Researcher: The target is a DUF1617 family protein from Bacillaceae: MNVSIKHAYLGQVTSLLFDLALKGKESRHRTRFIKLLTERSQDVEEQRKALAEEHAEKDSDGKPAVENEKYVIVDQQAFHDDYEELLNESFVIDGGDHQEMLKTIKRVLDECDKNFSGQEAVVYDYICEQFEGGDE

The starting binder is a 118-residue nanobody: QVQLVESGGGLVQAGGSLRLSCAASGSTFSRLIIGWYRQAPGKQRDFLAVILGENITVYADSVKGRFTISRDNAKNTAYLQMNSLKVEDTAVYYCAASRFLFSEDAYWGQGTQVTVSS

The predicted pose of the binder on its target:
Amino acid sequence: MNVSIKHAYLGQVTSLLFDLALKGKESRHRTRFIKLLTERSQDVEEQRKALAEEHAEKDSDGKPAVENEKYVIVDQQAFHDDYEELLNESFVIDGGDHQEMLKTIKRVLDECDKNFSGQEAVVYDYICEQFEGGDE
Amino acid sequence: QVQLVESGGGLVQAGGSLRLSCAASGSTFSRLIIGWYRQAPGKQRDFLAVILGENITVYADSVKGRFTISRDNAKNTAYLQMNSLKVEDTAVYYCAASRFLFSEDAYWGQGTQVTVSS
Repeated sequence: MNVSIKHAYLGQVTSLLFDLALKGKESRHRTRFIKLLTERSQDVEEQRKALAEEHAEKDSDGKPAVENEKYVIVDQQAFHDDYEELLNESFVIDGGDHQEMLKTIKRVLDECDKNFSGQEAVVYDYICEQFEGGDE
Repeated sequence: QVQLVESGGGLVQAGGSLRLSCAASGSTFSRLIIGWYRQAPGKQRDFLAVILGENITVYADSVKGRFTISRDNAKNTAYLQMNSLKVEDTAVYYCAASRFLFSEDAYWGQGTQVTVSS
């Protein structure tokens, strides 16, 4: 089983899963999964910072120019396009050593009786689809 | 709304330790993701550590093994224990609270200065 999650959804999926009331093996496996998502989210944030630095105006020393504690972005649209590309890329979690964890999360999602509304429902539908596409 | 106040900053010699506190008010603290960040002059804000619930923690590589994030939900307070401090740790340190990791909608404290002298 392989599960693929867009970078844009990592934070919301993490929060949705964290809020589930679980115990025993389900809670332990949910915690392991959330830790993977959190680690990838930190990496994505570092990539966003590198993109911002790449698009920053440079001073006479070749270092990023700063105004109001933020980099001065030369071409806002170019930065936005690169960042949107990053957000549309995916974190792929291979089964391998994670196979039992991924099966547990799929069962938790399939058997979830929590009511979701608005954006939370969109996120729930999204993550459920990623586990269905990964079902092997 | 959530209001956050950092404390515990100050001047410390290299190799020393400090414990920062982040006191929260106004919301359900236990459901928020709490993070610690720092910003040196002329640089973007750097991620240091994040805690979800009581036991899910992730650290930046630059501080792993030296810094420990924790929280006490009964006191609505998060902590950053900083050991083996280096001159390059000099910065303004911020705590942040949010519903989502690395959210643009995070609540931020005003910051506390940490200065590490050689």

How does it sit on the target?

Modeller: It lies against a mostly helical surface. With each chain numbered sequentially, not by an antibody scheme, CDR2 residues L52, I56 and V58 cover target F18 and the stretch from T31 to E39. In CDR3, R99 pairs with target E120, while F100, L101 and F102 rest on target Q12, T14, S15, T38, S41, Q42 and E45. The framework also takes part, mainly around target K49. These structures, and every gain, loss or lack of change that follows, are computed estimates rather than measurements.

Researcher: What does G53F/S98R do, in CDR2 and CDR3?

Modeller: The predicted effect is strongly negative. Binder G53 only grazes target F18, and binder S98 has no consistent partner. With both enlarged, the nanobody has no reliable placement. Crowding is plausible, but neither edit can be singled out.

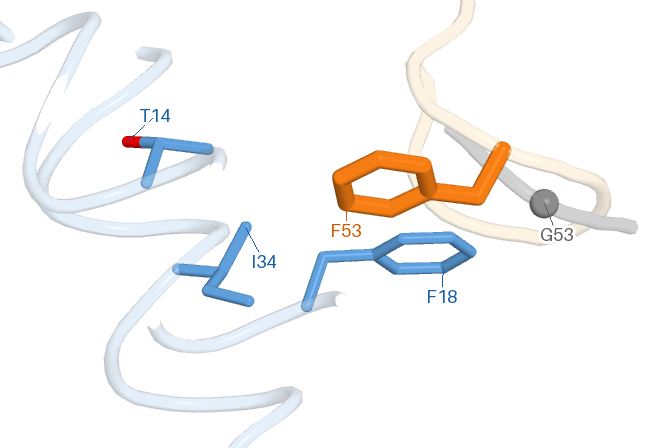
G53F is shown with target T14, F18 and I34, with the old side chain in gray, the new one in orange and target residues in blue. Each close-up shows one of several predicted models, with close polar atoms joined by dashes; only those that persist from model to model count as bonds in the text.

Researcher: And G53L alone?

Modeller: Computed binding goes down sharply, and no convincing complex emerges. This isolates position 53. Although glycine offers target F18 little surface, the loop may need its small size or the backbone angles it allows.

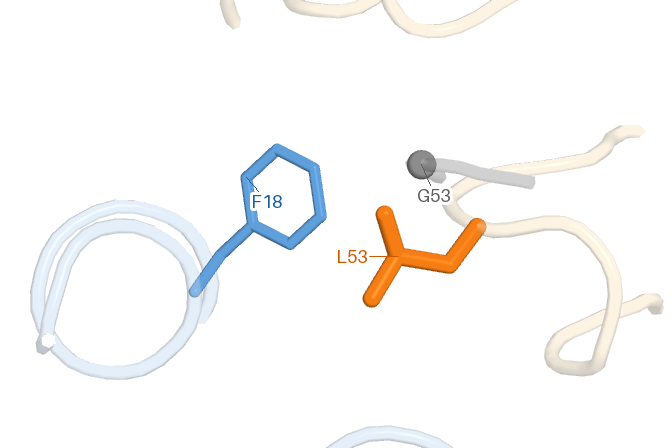
G53L is shown with target F18.

Researcher: What about G53F/S98H?

Modeller: It is predicted to impair binding. The new phenylalanine lies against target F18 and R30, while the histidine finds no lasting contact. Binder Q39 gains target E69, but binder I56 loses target F18 and binder L101 loses target T14. The ring may make its contacts at its neighbours' expense, though the histidine could contribute. The starting design remains the parent sequence.

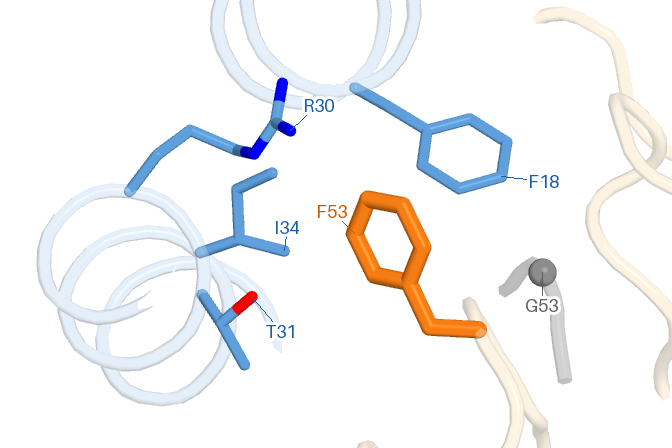
G53F is shown with target F18, R30, T31 and I34.

Researcher: How does V58S, in CDR2, fare?

Modeller: Computed binding goes up. Valine rests against target T38 and E39, whereas serine hydrogen-bonds to target Q42, and the backbone of binder Y59 now bonds to Q42 too. A small hydroxyl side chain probably suits this polar patch better than a branched hydrocarbon. V58S joins the parent sequence.

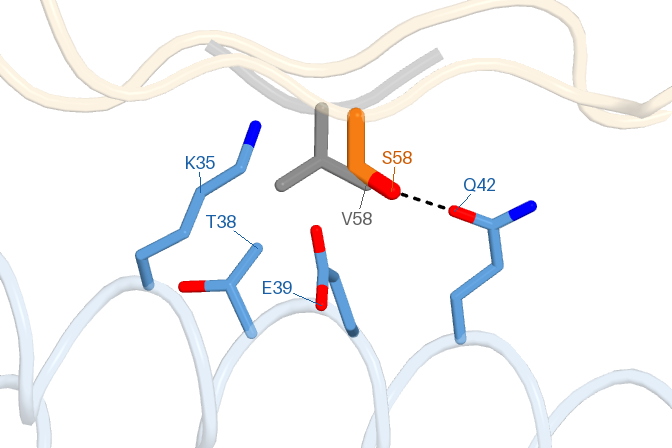
V58S is shown with target K35, T38, E39 and Q42.

Researcher: What happens with S58L/L101Y?

Modeller: This mutant is predicted to impair binding severely. Leucine cannot make the serine's hydrogen bond to target Q42, and tyrosine may be too large where binder L101 fits against target T14, T38 and S41. The mutant's position is too uncertain to confirm either explanation.

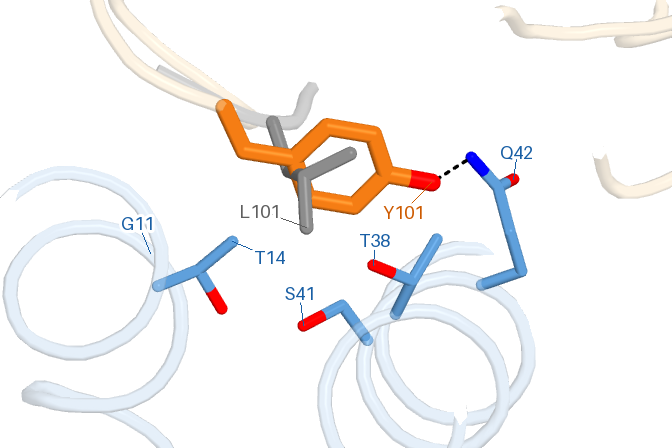
L101Y is shown with target G11, T14, T38, S41 and Q42.

Researcher: And L32K, in CDR1?

Modeller: The predicted effect is neutral. Neither leucine nor lysine keeps a steady hold on the target here, which may be why adding a charge matters so little. The parent sequence keeps leucine.

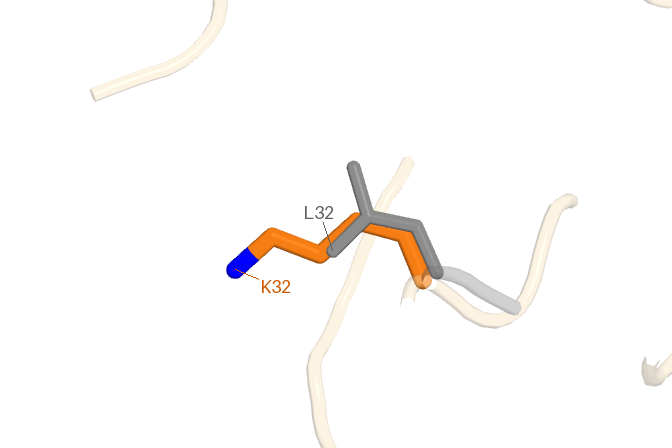
L32K is shown, with no target residue close enough to be drawn.

Researcher: What does R99K do in CDR3?

Modeller: Computed binding stays about level. The backbone hydrogen bond to target S15 survives, while the salt bridge to target E120 disappears. That bridge therefore seems dispensable, at least when a long, positive side chain remains. The edit is not carried forward.

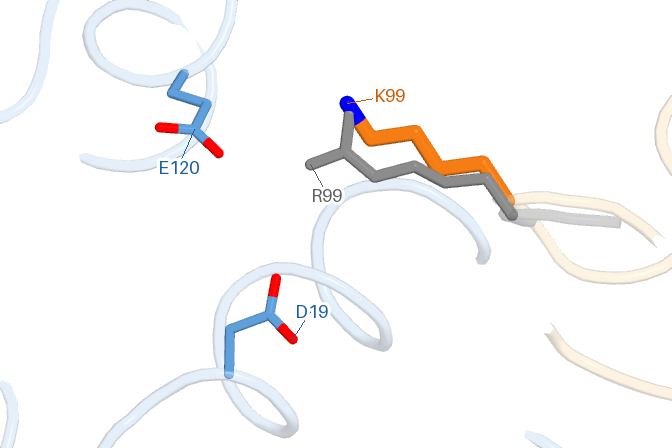
R99K is shown with target D19 and E120.

Researcher: And R99T?

Modeller: Its predicted effect is strongly negative. Like lysine, threonine keeps the backbone bond to target S15 and lacks the bridge to E120, so the contacts do not explain the difference. Length or positive charge may matter near the target's acidic residues, or threonine's branching may disturb the loop.

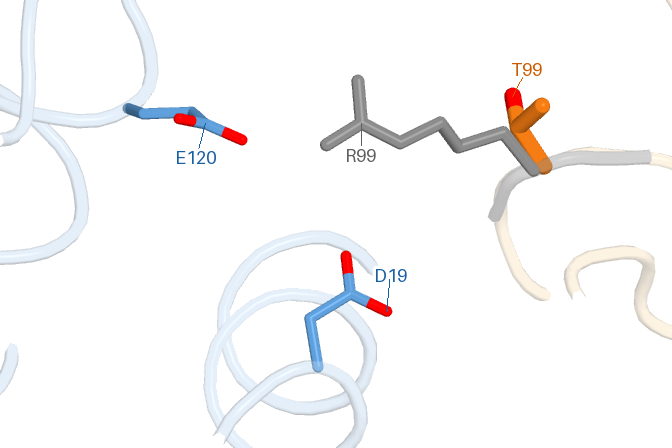
R99T is shown with target D19 and E120.

Researcher: How about Y59S, in CDR2?

Modeller: It is predicted to leave binding essentially unchanged. This position bonds to target Q42 through its backbone, which serine does as well, so the ring appears to add little. Tyrosine stays in the parent sequence.

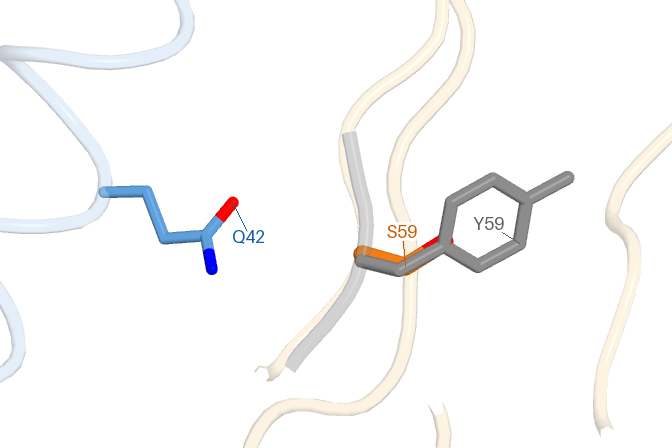
Y59S is shown with target Q42.

Researcher: What comes of L52V, in the same loop?

Modeller: The predicted effect is positive. Leucine only brushes target T14, F18, I34 and T38, while valine settles against F18. The shorter hydrophobic side chain seems to fit that aromatic ring better, trading glancing contacts for a firm one. L52V is carried forward alongside V58S.

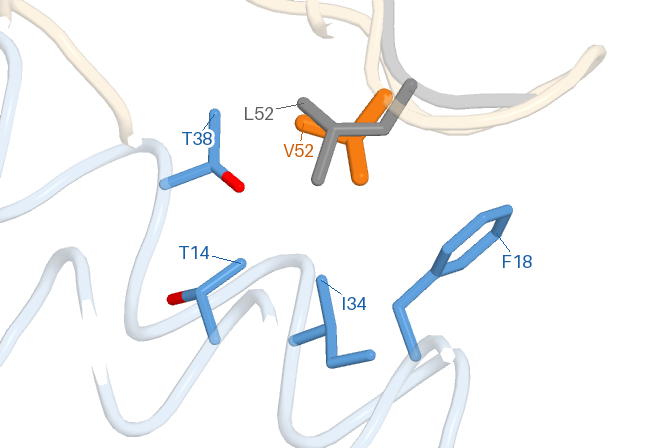
L52V is shown with target T14, F18, I34 and T38.

Researcher: What about L32K/S98H?

Modeller: The pair is predicted to improve binding. Binder K32 now lies against target F18, presumably through its hydrocarbon stem. Binder H98, like the serine before it, has no stable target contact, and elsewhere binder E104 gains a salt bridge to target K70. L32K alone is neutral on the earlier L52 background, so the gain could reflect the histidine, the presence of V52 or their combination with lysine. Both edits enter the parent sequence.

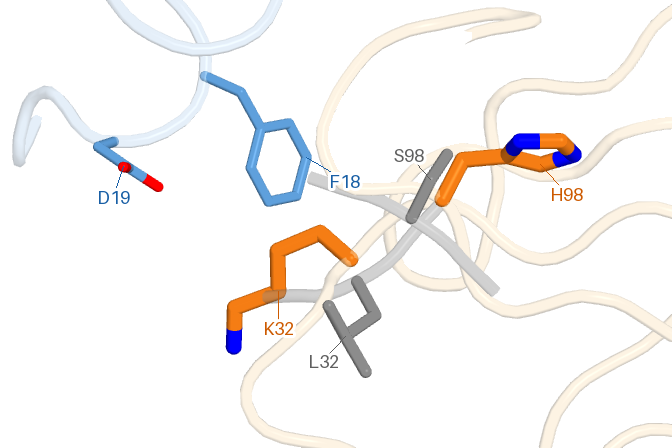
L32K/S98H is shown with target F18 and D19.

Researcher: How does I56N, in CDR2, fare?

Modeller: Computed binding goes down steeply. Isoleucine sits against target T31, I34 and K35, where a hydrophobic side chain can cover the nonpolar parts of the helix. Polar asparagine probably cannot replace that packing, and the mutant has no dependable docked arrangement.

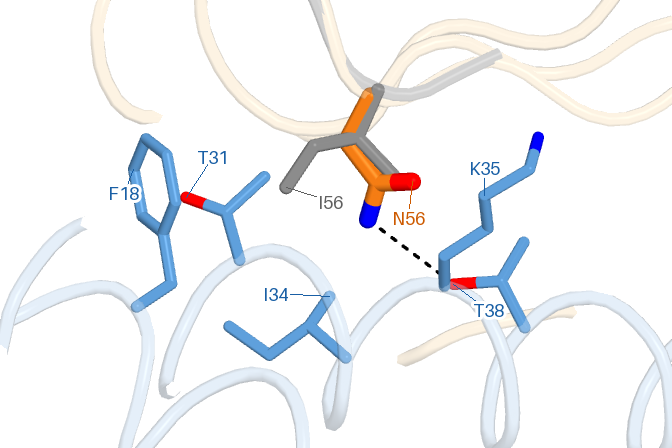
I56N is shown with target F18, T31, I34, K35 and T38.

Researcher: And S58E?

Modeller: The predicted effect is large and negative. Glutamate forms a salt bridge with target K35 and touches E39 and Q42, but puts its charge close to the equally negative E39. The hydrogen bonds to target Q42 from binder S58 and the Y59 backbone are lost. Repulsion and lost bonds probably outweigh the new bridge.

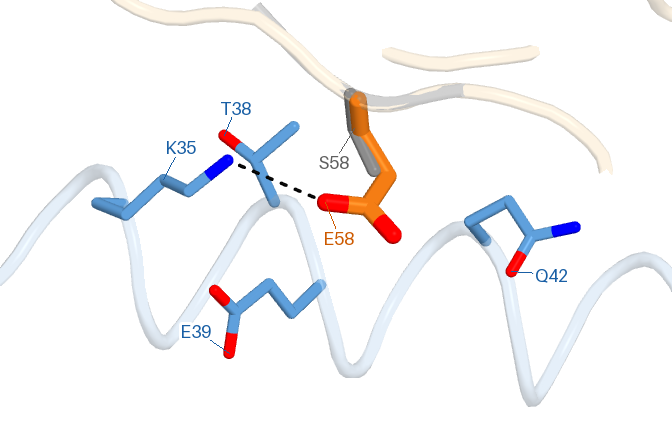
S58E is shown with target K35, T38, E39 and Q42.

Researcher: What does G53K/S58G do?

Modeller: It is predicted to impair binding greatly, leaving no trustworthy placement. Glycine at 58 removes the hydroxyl that bonds to target Q42, while lysine at 53 adds bulk beside target F18. Either could be responsible, although the result agrees with the other mutants that replace binder G53.

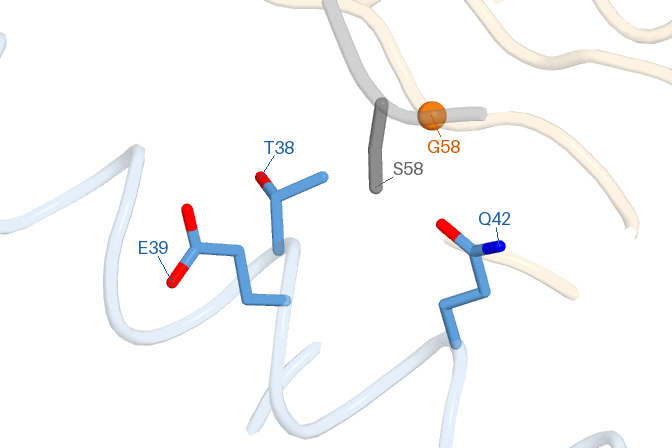
S58G is shown with target T38, E39 and Q42.

Researcher: What about F100L, in CDR3?

Modeller: Computed binding hardly moves. Phenylalanine covers target G11, Q12 and S15, while leucine keeps only Q12. Binder K32 picks up target S15, which may compensate. The parent sequence retains phenylalanine.

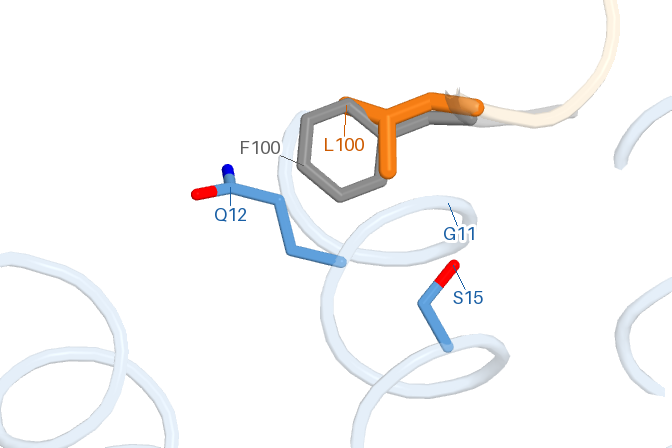
F100L is shown with target G11, Q12 and S15.

Researcher: And S58R?

Modeller: Computed binding goes down by a wide margin. Arginine still hydrogen-bonds to target Q42 and also rests on T38 and E39. However, the backbone bonds from binder R45 to target K49 and from binder T57 to target K35 vanish, as does the contact of binder L101 with target T14. The long side chain may shift the whole nanobody.

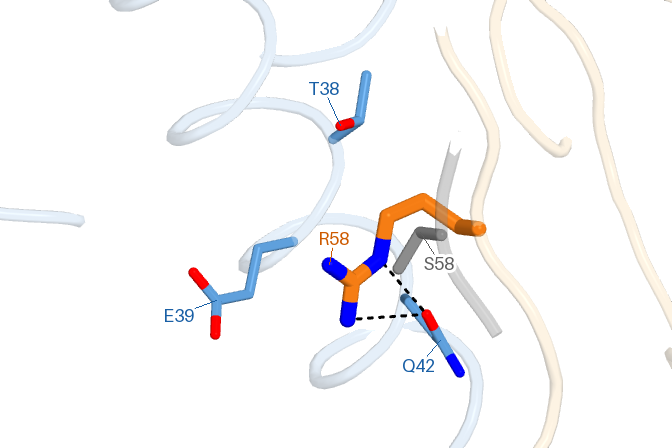
S58R is shown with target T38, E39 and Q42.

Researcher: What happens with I56Y?

Modeller: A strongly negative effect is predicted, with no clear way for the mutant to sit. Tyrosine's broad ring may not fit where isoleucine meets target T31, I34 and K35. Together with I56N, this suggests that the site selects for shape as well as hydrophobicity.

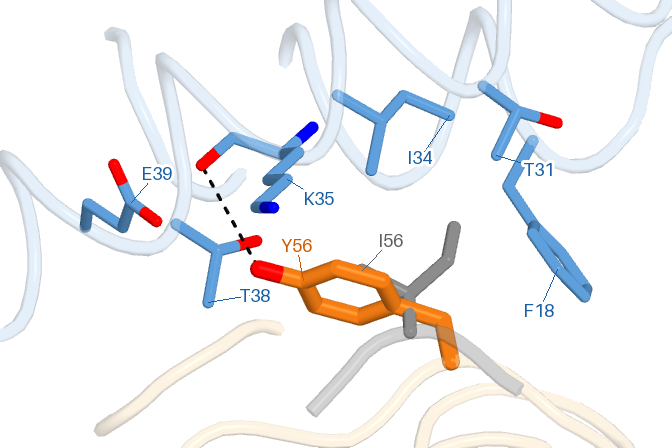
I56Y is shown with target F18, T31, I34, K35, T38 and E39.

Researcher: How does L101Y/F102I, in CDR3, fare?

Modeller: It is predicted to impair binding heavily. In the parent sequence, these residues span target T14, T38, S41, Q42 and E45, but the mutant cannot be placed with confidence. Enlarging one and shrinking the other may spoil their joint fit. Both mutants containing L101Y fare poorly, yet neither isolates it.

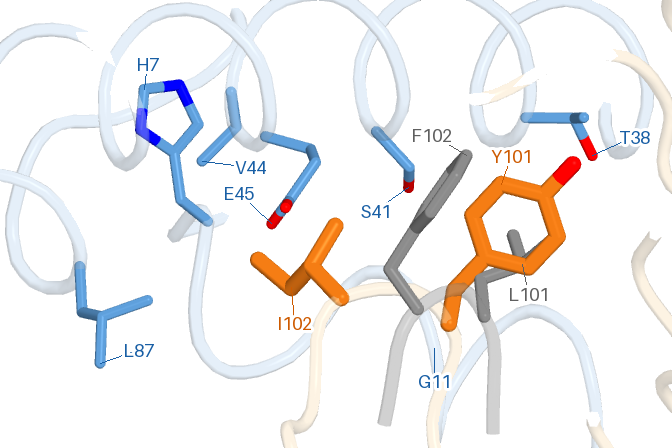
L101Y/F102I is shown with target H7, G11, T38, S41, V44, E45 and L87.

Researcher: Which design is best overall?

Modeller: The one carrying L32K/L52V/V58S/S98H. Its computed binding is far better than the starting design's, and its interface is predicted with confidence. Its sequence is: QVQLVESGGGLVQAGGSLRLSCAASGSTFSRKIIGWYRQAPGKQRDFLAVIVGENITSYADSVKGRFTISRDNAKNTAYLQMNSLKVEDTAVYYCAAHRFLFSEDAYWGQGTQVTVSS

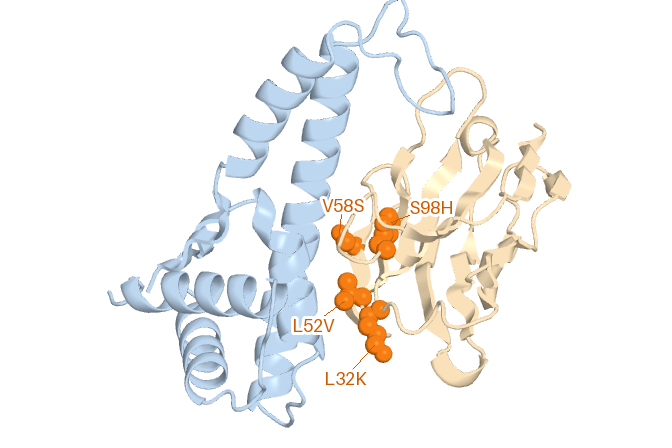
The whole final complex is shown with the target in pale blue, the binder in pale orange and the side chains that differ from the start as orange spheres.

Researcher: What does this target want from a binder?

Modeller: The predictions favor a compact CDR2, with valine at 52 against target F18, glycine at 53, isoleucine at 56 against target T31, I34 and K35, and a small polar serine at 58 bonding to target Q42. They also favor binder K32, beside target F18, in company with H98.

In CDR3, hydrophobic side chains at 100 to 102 carry the packing, with leucine tolerated at 100, and binder E104 pairs with target K70. Position 99 does best with arginine or lysine, for reasons the contacts leave open. Framework residues 44 to 46 hold target K49, though no edit tests them.

The predictions argue against bulk at 53, asparagine or tyrosine at 56, long charged residues at 58, threonine at 99 and, less certainly, tyrosine at 101. They favor side chains that fit this helical surface while preserving the surrounding contacts.